An isoleucine juts from a helix of the target, a C_GCAxxG_C_C family protein from a Bacteroidales bacterium, with acidic residues on either side. A 73-residue helical minibinder is modelled against this site. Every structure and every judgment about binding here comes from computation, not measurement.

Target: MNNRERAIKYFMESASCAQSILAVYGPMVGLSEEECFKIGASLGGGVGRKQYICGAINAGAIIIGLKYGNAKHGELEKKSRANLITGEFITECEQAIGSAQCSAILRIDLSNPDEYAIANDTGLFDRVCNNAIEKTAEILEKYLNAENLNE

Starting binder: MSEEEMEELAKRIVKKYLKDPERAEAAEKVLFLLIEPAVEDGDLELFEFLFRRFLNRIERMREKEEKEEEAKQ

Modelled complex:
């Protein structure tokens, strides 16, 4: 089972988009499985279901930060580079998915109980979010694999 | 079929099942989003599958509306 398939399996087994990406790729950058689930627990539905940044993309940004980011106050060049890399990652995700914003990706209002229930029962979330997870995972791997050659 | 034609058909279909305007609006929105890719791709099998799941859901919503009306009487 490839990593994209593992992420989708987590999502279909009730993990959020953020938890799904973190659970697969977080261990590669030093997180335990428990930390992955806890960190991602409130990032679903575009952070707390407020439908801002896509949970899968947000998780990818966290992983990039753990790989490239500064570990101490005052390491400004590392901080700048991590933000530049993350910005490039998000741009690629936007191009592949159509947007980085949960509200634009889903096009339904998660705070509306009728829209939520109908979308859930008809499989709209699964179809839309599986696509976002797959594309985010594929793109994230490029950033993780390129660094393996230069570490 | 134009986006406006799909929206009008969604309204007519949902109106047969739901009386509450807010529930109807939500159902119309989700139906449009659900069928849009199948219509664009011309995928009749996908359309029938998605539409059947949609109808099963809004039938349960209609039953809930009927129970609410009975509870008020």
């Amino acid at each position: 089972m490839n990593n994209r398939e593992r992420a989708i399996k987590y999502f279909m087994e009730s993990a959020s988009c953020a938890q799904s990406i973190l659970a697969v790729y977080g261990p590669m950058v030093g997180l335990s499985e428990e930390e992955c689930f806890k960190i991602g627990a409130s990032l679903g539905g575009g952070v707390g279901r407020k439908q801002y940044i896509c949970g899968a993309i947000n998780a990818g940004a966290i992983i990039i930060g753990l790989k490239y980011g500064n570990a101490k106050h005052g390491e400004l060049e590392k901080k700048s580079r991590a933000n530049l890399i993350t910005g490039e990652f998000i741009t690629e995700c936007e191009q592949a998915i159509g947007s980085a914003q949960c509200s634009a990706i889903l096009r339904i209002d998660l705070s509306n109980p009728d829209e939520y229930a109908i979308a859930n029962d008809t499989g709209l979330f699964d179809r839309v979010c599986n696509n976002a997870i797959e594309k985010t995972a594929e793109i994230l791997e490029k950033y993780l694999n390129a660094e393996n050659l230069n570490e | 079929m134009s986006e406006e034609e799909m929206e009008e058909l969604a309204k007519r279909i949902v109106k047969k099942y739901l009386k509450d305007p807010e529930r109807a609006e939500a159902a119309e929105k989700v139906l449009f989003l659900l069928i849009e890719p199948a219509v664009e791709d011309g995928d009749l099998e996908l359309f029938e599958f998605l539409f059947r799941r949609f109808l099963n859901r809004i039938e349960r919503m209609r039953e809930k509306e009927e129970k609410e009306e009975e509870a008020k009487q």

Each trial makes one or more replacements in the binder and is compared with the parent sequence, the best design so far.

## Trial 1

What follows from Ala27→Ile, where the helix 2 alanine only grazes the target's Ile118?

Predicted binding is weaker. Ile27 packs on Ile118, but the binder's Leu34 loses the target's Thr122, and its Arg53 loses a hydrogen bond to the target backbone. The added bulk may shift the fit.

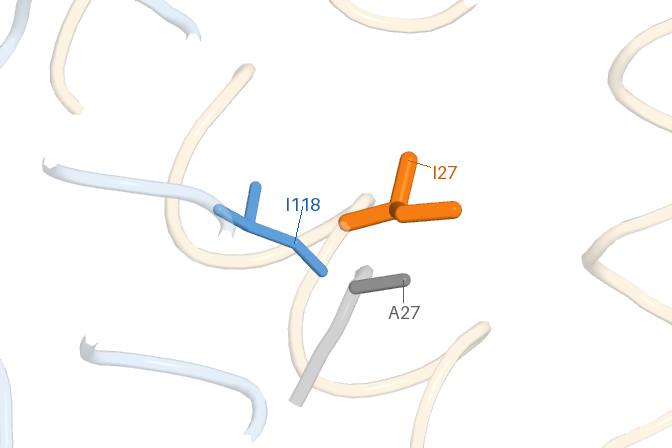
Ala27→Ile beside Ile118, with the old side chain gray, the new one orange and target residues blue. Here and below, any dashes link polar atoms that lie close in one sampled model; the discussion ignores those that don't recur across predictions.

## Trial 2

The binder's Arg23, on helix 2, packs against the target's Asp114. How does Arg23→Asn fare?

It underperforms in silico. Asparagine hardly reaches Asp114, and a long, positive side chain probably suits this acidic neighbor better.

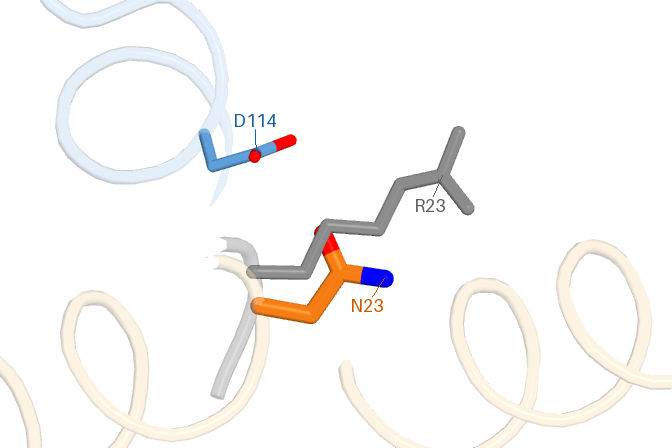
Arg23→Asn near the target's Asp114.

## Trial 3

What does Arg23→Val do at the same contact with the target's Asp114?

The predicted loss is large, and no reliable binding pose emerges. Like asparagine, valine lacks arginine's reach and charge, and it offers the aspartate no polar group either.

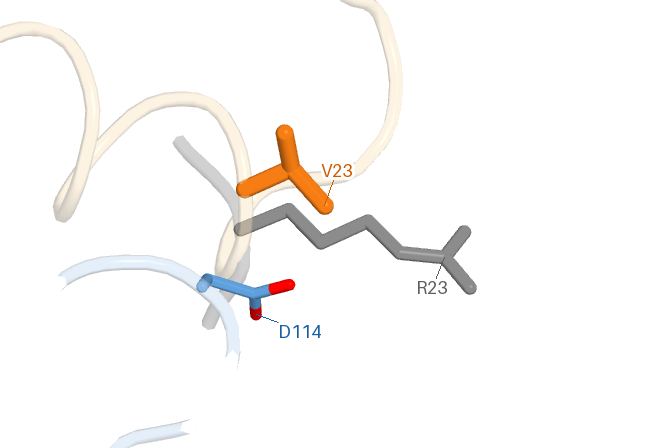
Arg23→Val with the target's Asp114.

## Trial 4

Ala26 of the binder's helix 2 rests on the target's Asp114 and Glu115. What is the effect of Ala26→Leu?

Predicted binding is much weaker, and the model cannot place the binder with confidence. A bulky, greasy side chain probably crowds the two acids.

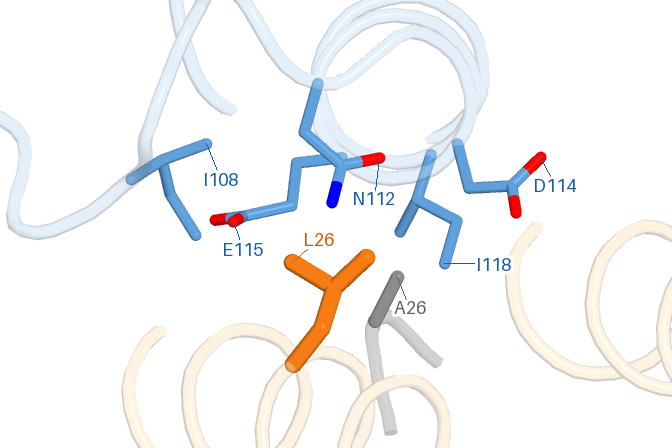
Ala26→Leu among the target's Asn112, Asp114, Glu115 and Ile118.

## Trial 5

How does Met61→Lys turn out, given that this helix 3 methionine packs on the target's Ile118?

It is a predicted loss, with no dependable pose. Lysine is similarly long, but its charged tip is probably a poor cover for isoleucine.

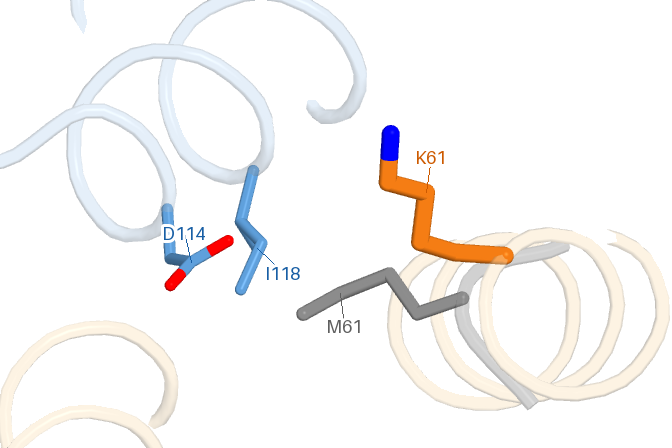
Met61→Lys, overlaid on the parent's pose, near the target's Asp114 and Ile118.

## Trial 6

The binder's Arg57, on helix 3, packs on the target's Ile118 and Asp121 and forms a salt bridge with the latter. What comes of Arg57→Gly?

The variant outperforms in silico and becomes the parent sequence. Glycine only brushes the target's Asp121 and Thr122, while the binder's Ile58 now meets Ile118. The helix may settle differently, but the contacts do not readily explain the gain.

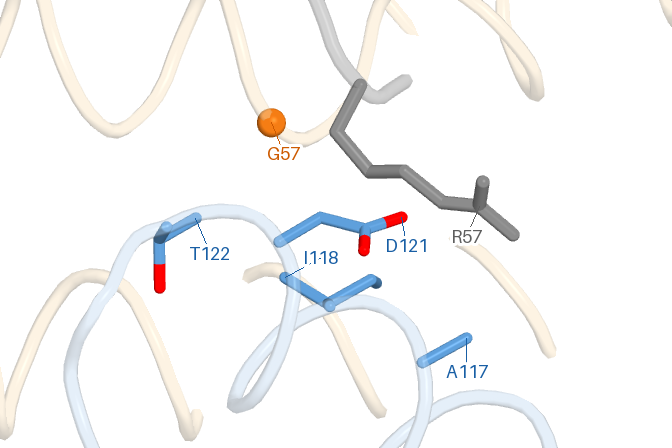
Arg57→Gly facing the target's Ala117, Ile118, Asp121 and Thr122.

## Trial 7

In helix 2 of the binder, Pro37 lies against the target's Arg127. How does Pro37→Phe compare?

It brings a large predicted loss. The ring reaches the target's Leu124, Arg127 and Val128, but the binder's Leu33 loses a backbone hydrogen bond to Arg127, and its Leu34 leaves Leu124. These exchanges do not clearly account for so steep a drop.

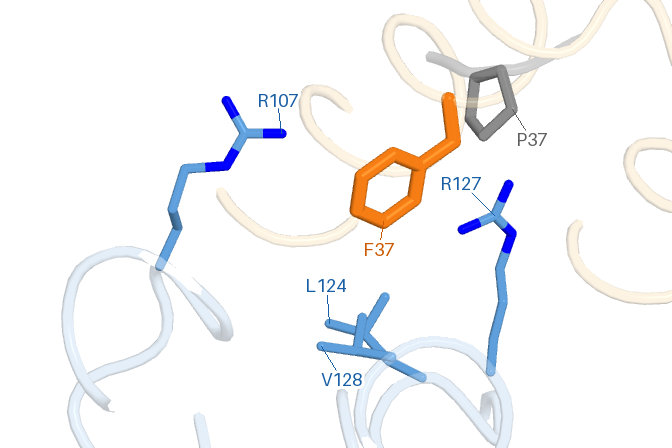
Pro37→Phe with the target's Arg107, Leu124, Arg127 and Val128.

## Trial 8

What happens when Pro37→Phe is combined with Leu46→Met and Leu50→Arg on helix 3? Pro37 packs on the target's Arg127, Leu50 just grazes it, and Leu46 has no steady target contact.

The result is a predicted gain, and all three replacements enter the parent sequence. Phe37 touches the same residues as in trial 7, Met46 stays off the target, and Arg50 packs on Arg127 despite their like charges. The binder's Glu40 and Asp41 both form salt bridges with Arg127, perhaps offsetting that repulsion. Phe37 alone is unfavorable, so the gain apparently needs one or both companions.

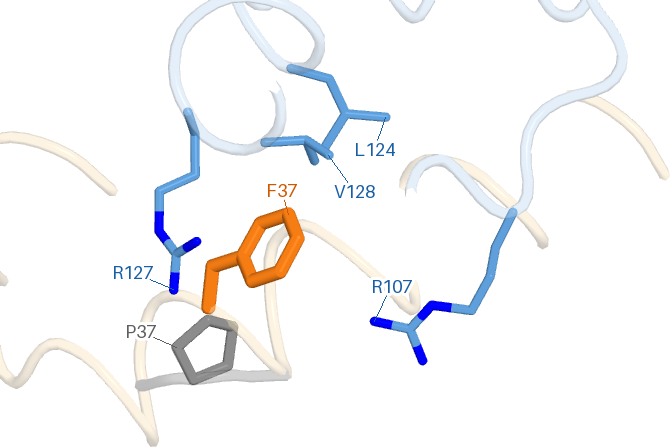
Pro37→Phe in the triple variant, with the target's Arg107, Leu124, Arg127 and Val128.

## Trial 9

The binder's Leu34 packs on the target's Thr122 from helix 2. What does Leu34→Ile change?

Predicted binding is about the same, so leucine stays. Isoleucine keeps Thr122 and adds the target's Leu124, while the binder's Phe54 loses Thr122. Either hydrophobic isomer seems to fit.

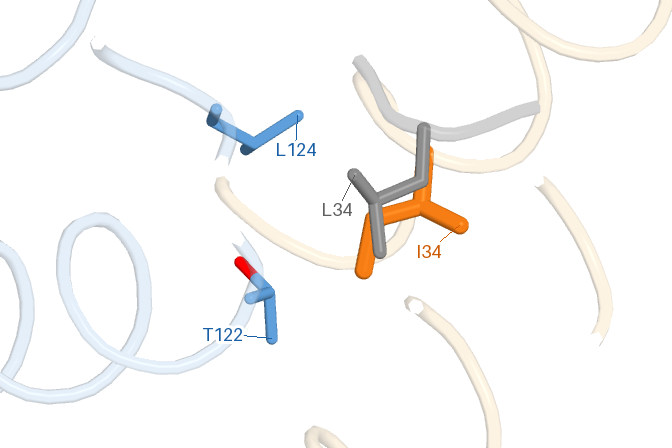
Leu34→Ile beside the target's Thr122 and Leu124.

## Trial 10

What is the outcome of Arg50→Phe, replacing the arginine that lies against the target's Arg127?

It underperforms badly in silico. The ring packs on the target's Thr122 and Gly123 instead, and the binder's Asp20 and Glu22 come close to the target's Asp114. That suggests a shifted pose in which acids repel each other.

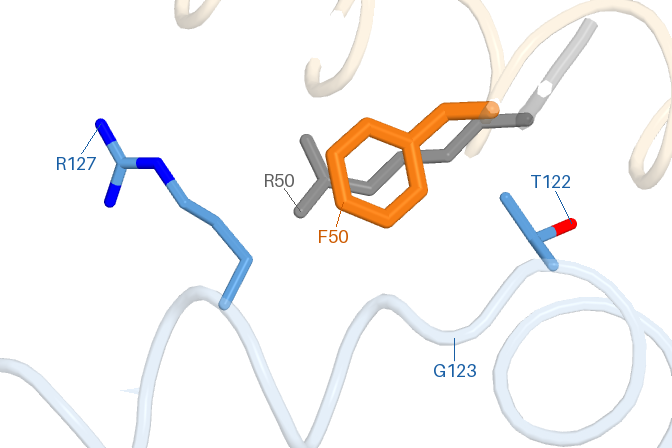
Arg50→Phe near the target's Thr122, Gly123 and Arg127.

## Trial 11

Glu70, near the end of the binder's helix 3, has no steady target contact. What does Glu70→Ala do?

The prediction is essentially unchanged, and the parent sequence stands. Alanine also stays clear of the target, which probably explains the indifference.

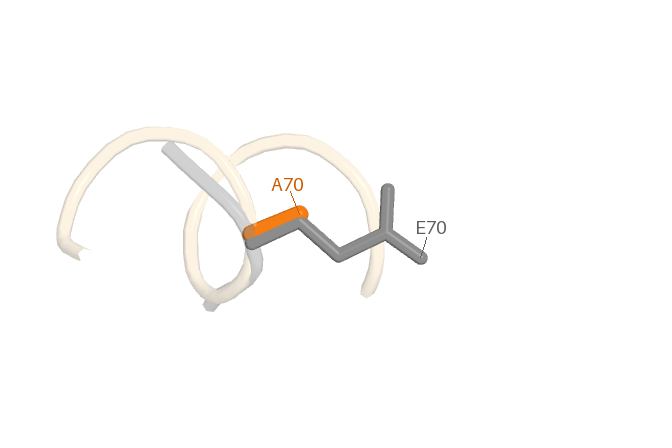
Glu70→Ala, with no target residue close enough to draw.

## Trial 12

On helix 2, the binder's Val30 packs on the target's Ile118 and Ala119. Where does Val30→Ala leave the design?

It comes out about level in silico and is not adopted. Alanine still touches Ile118, and the binder's Leu34 picks up the target's Leu124, perhaps making up for the lost Ala119 contact.

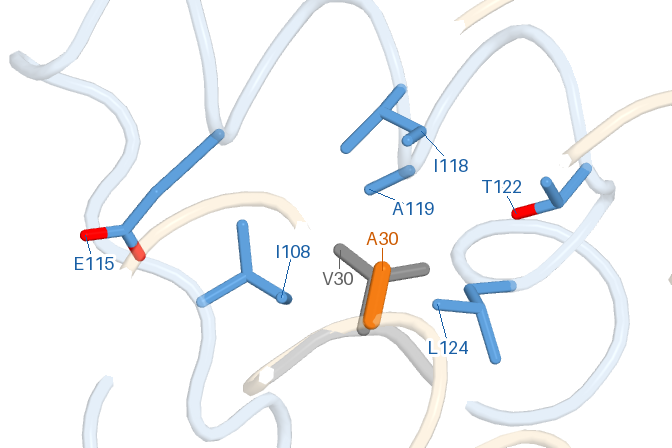
Val30→Ala among target residues including Ile118, Ala119 and Leu124.

## Trial 13

How do Leu34→Gln, Phe54→Tyr and Arg60→Lys fare together? Leu34 packs on the target's Thr122, while on helix 3 Phe54 covers its Ile118 and Thr122 and Arg60 forms a salt bridge with its Asp121.

Predicted binding is weaker. Gln34 hydrogen-bonds to Thr122, and Tyr54 and Lys60 keep their predecessors' contacts. Added polarity over a largely hydrophobic patch may be costly, but no single replacement can be blamed.

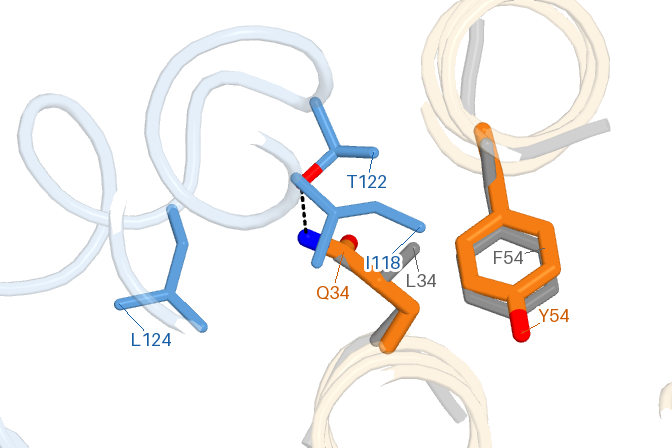
Phe54→Tyr and Leu34→Gln around the target's Ile118, Thr122 and Leu124.

## Trial 14

Arg50→Leu restores the binder's starting residue in place of the arginine packed on the target's Arg127. With what result?

It gives a predicted loss. Leucine only skims the target's Thr122 and Gly123, and the binder's Glu40 loses its salt bridge to Arg127. As with phenylalanine, the binder's Asp20 and Glu22 approach the target's Asp114. Arg50 thus appears to help hold the pose, and to contribute to the gain in trial 8.

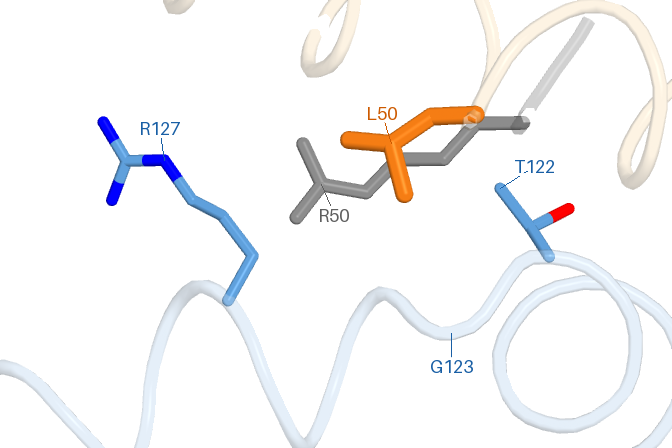
Arg50→Leu near the target's Thr122, Gly123 and Arg127.

## Trial 15

The binder's Leu33, on helix 2, nestles against the target's Arg107, Ile108 and Leu124. What follows from Leu33→Trp?

Predicted binding is far weaker. Tryptophan keeps those partners and adds packing and a hydrogen bond to the backbone of the target's Leu106, but the binder's Phe37 loses Leu124. The large ring may wedge its neighbor away.

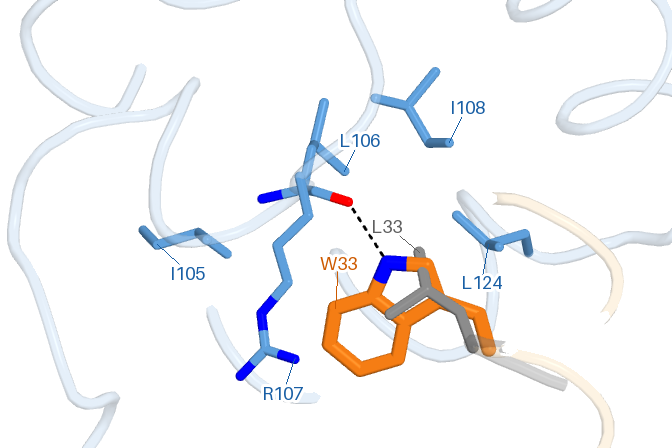
Leu33→Trp with the target's Ile105, Leu106, Arg107, Ile108 and Leu124.

## Trial 16

The binder's Gly57 now has no steady target contact. How does Gly57→Arg, which reverses trial 6, perform?

It outperforms the parent sequence in silico and is carried forward. Arginine again packs on the target's Ile118 and Asp121 and restores the salt bridge to Asp121. Since removing it earlier is also a predicted gain, its value seems to depend on the replacements from trial 8.

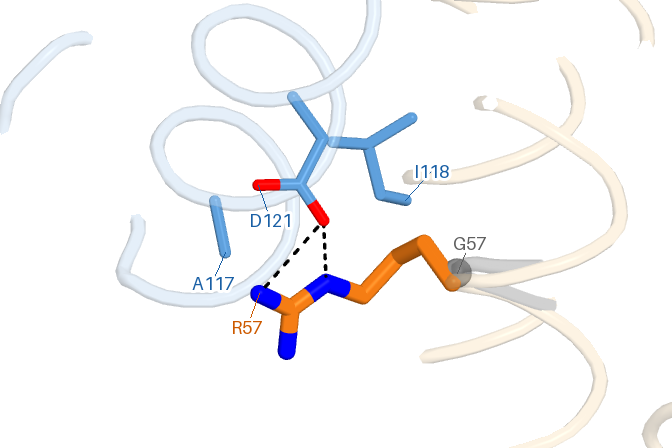
Gly57→Arg facing the target's Ala117, Ile118 and Asp121.

## Trial 17

What about Lys64→Gln, at a helix 3 position with no lasting target contact?

There is no clear predicted change, and lysine is retained. Glutamine makes no steady contact either, so the position probably matters little to the interface.

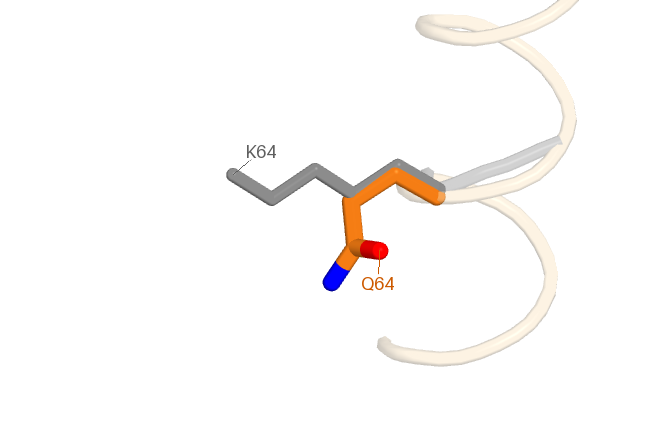
Lys64→Gln, with no target residue near enough to show.

## What the target favors

The best design is that of trial 16, which differs from the start by Pro37→Phe, Leu46→Met and Leu50→Arg. Its predicted binding is far stronger, and its interface is modelled with confidence.

Final binder: MSEEEMEELAKRIVKKYLKDPERAEAAEKVLFLLIEFAVEDGDLEMFEFRFRRFLNRIERMREKEEKEEEAKQ

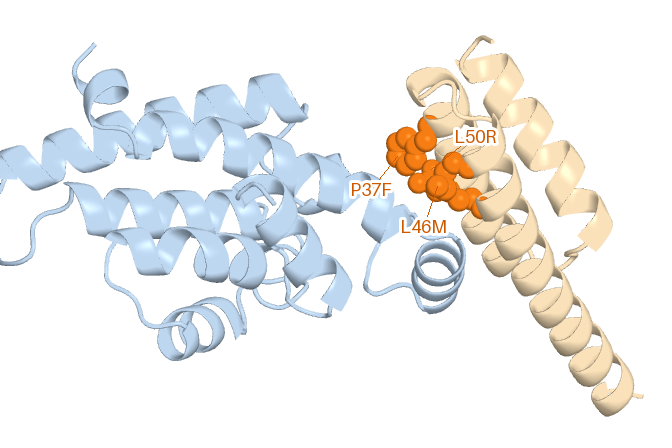
The final complex, with the target pale blue, the binder pale orange and side chains that differ from the start as orange spheres.

The predictions favor hydrophobic cover for the target's Ile118, Thr122 and Leu124, supplied by the binder's Val30, Leu33, Leu34, Phe54 and Met61. Alanine serves about as well at 30, as does isoleucine at 34. Phe37 extends this cover to the target's Val128, but is favored only in combination.

Opposite charges line the rim. The binder's Lys29 pairs with the target's Glu115, Glu36 with Arg107, Glu40 and Asp41 with Arg127, and Arg57 and Arg60 with Asp121, whose backbone also accepts a hydrogen bond from the binder's Arg53. Arginine is the preferred residue of those tried at binder positions 23 and 50.

The predictions argue against extra bulk at binder positions 26, 27 and 33, lysine at 61, and poses that bring the binder's acids near the target's Asp114. Extra contacts alone are a poor guide, because the value of a side chain can depend on the rest of the sequence.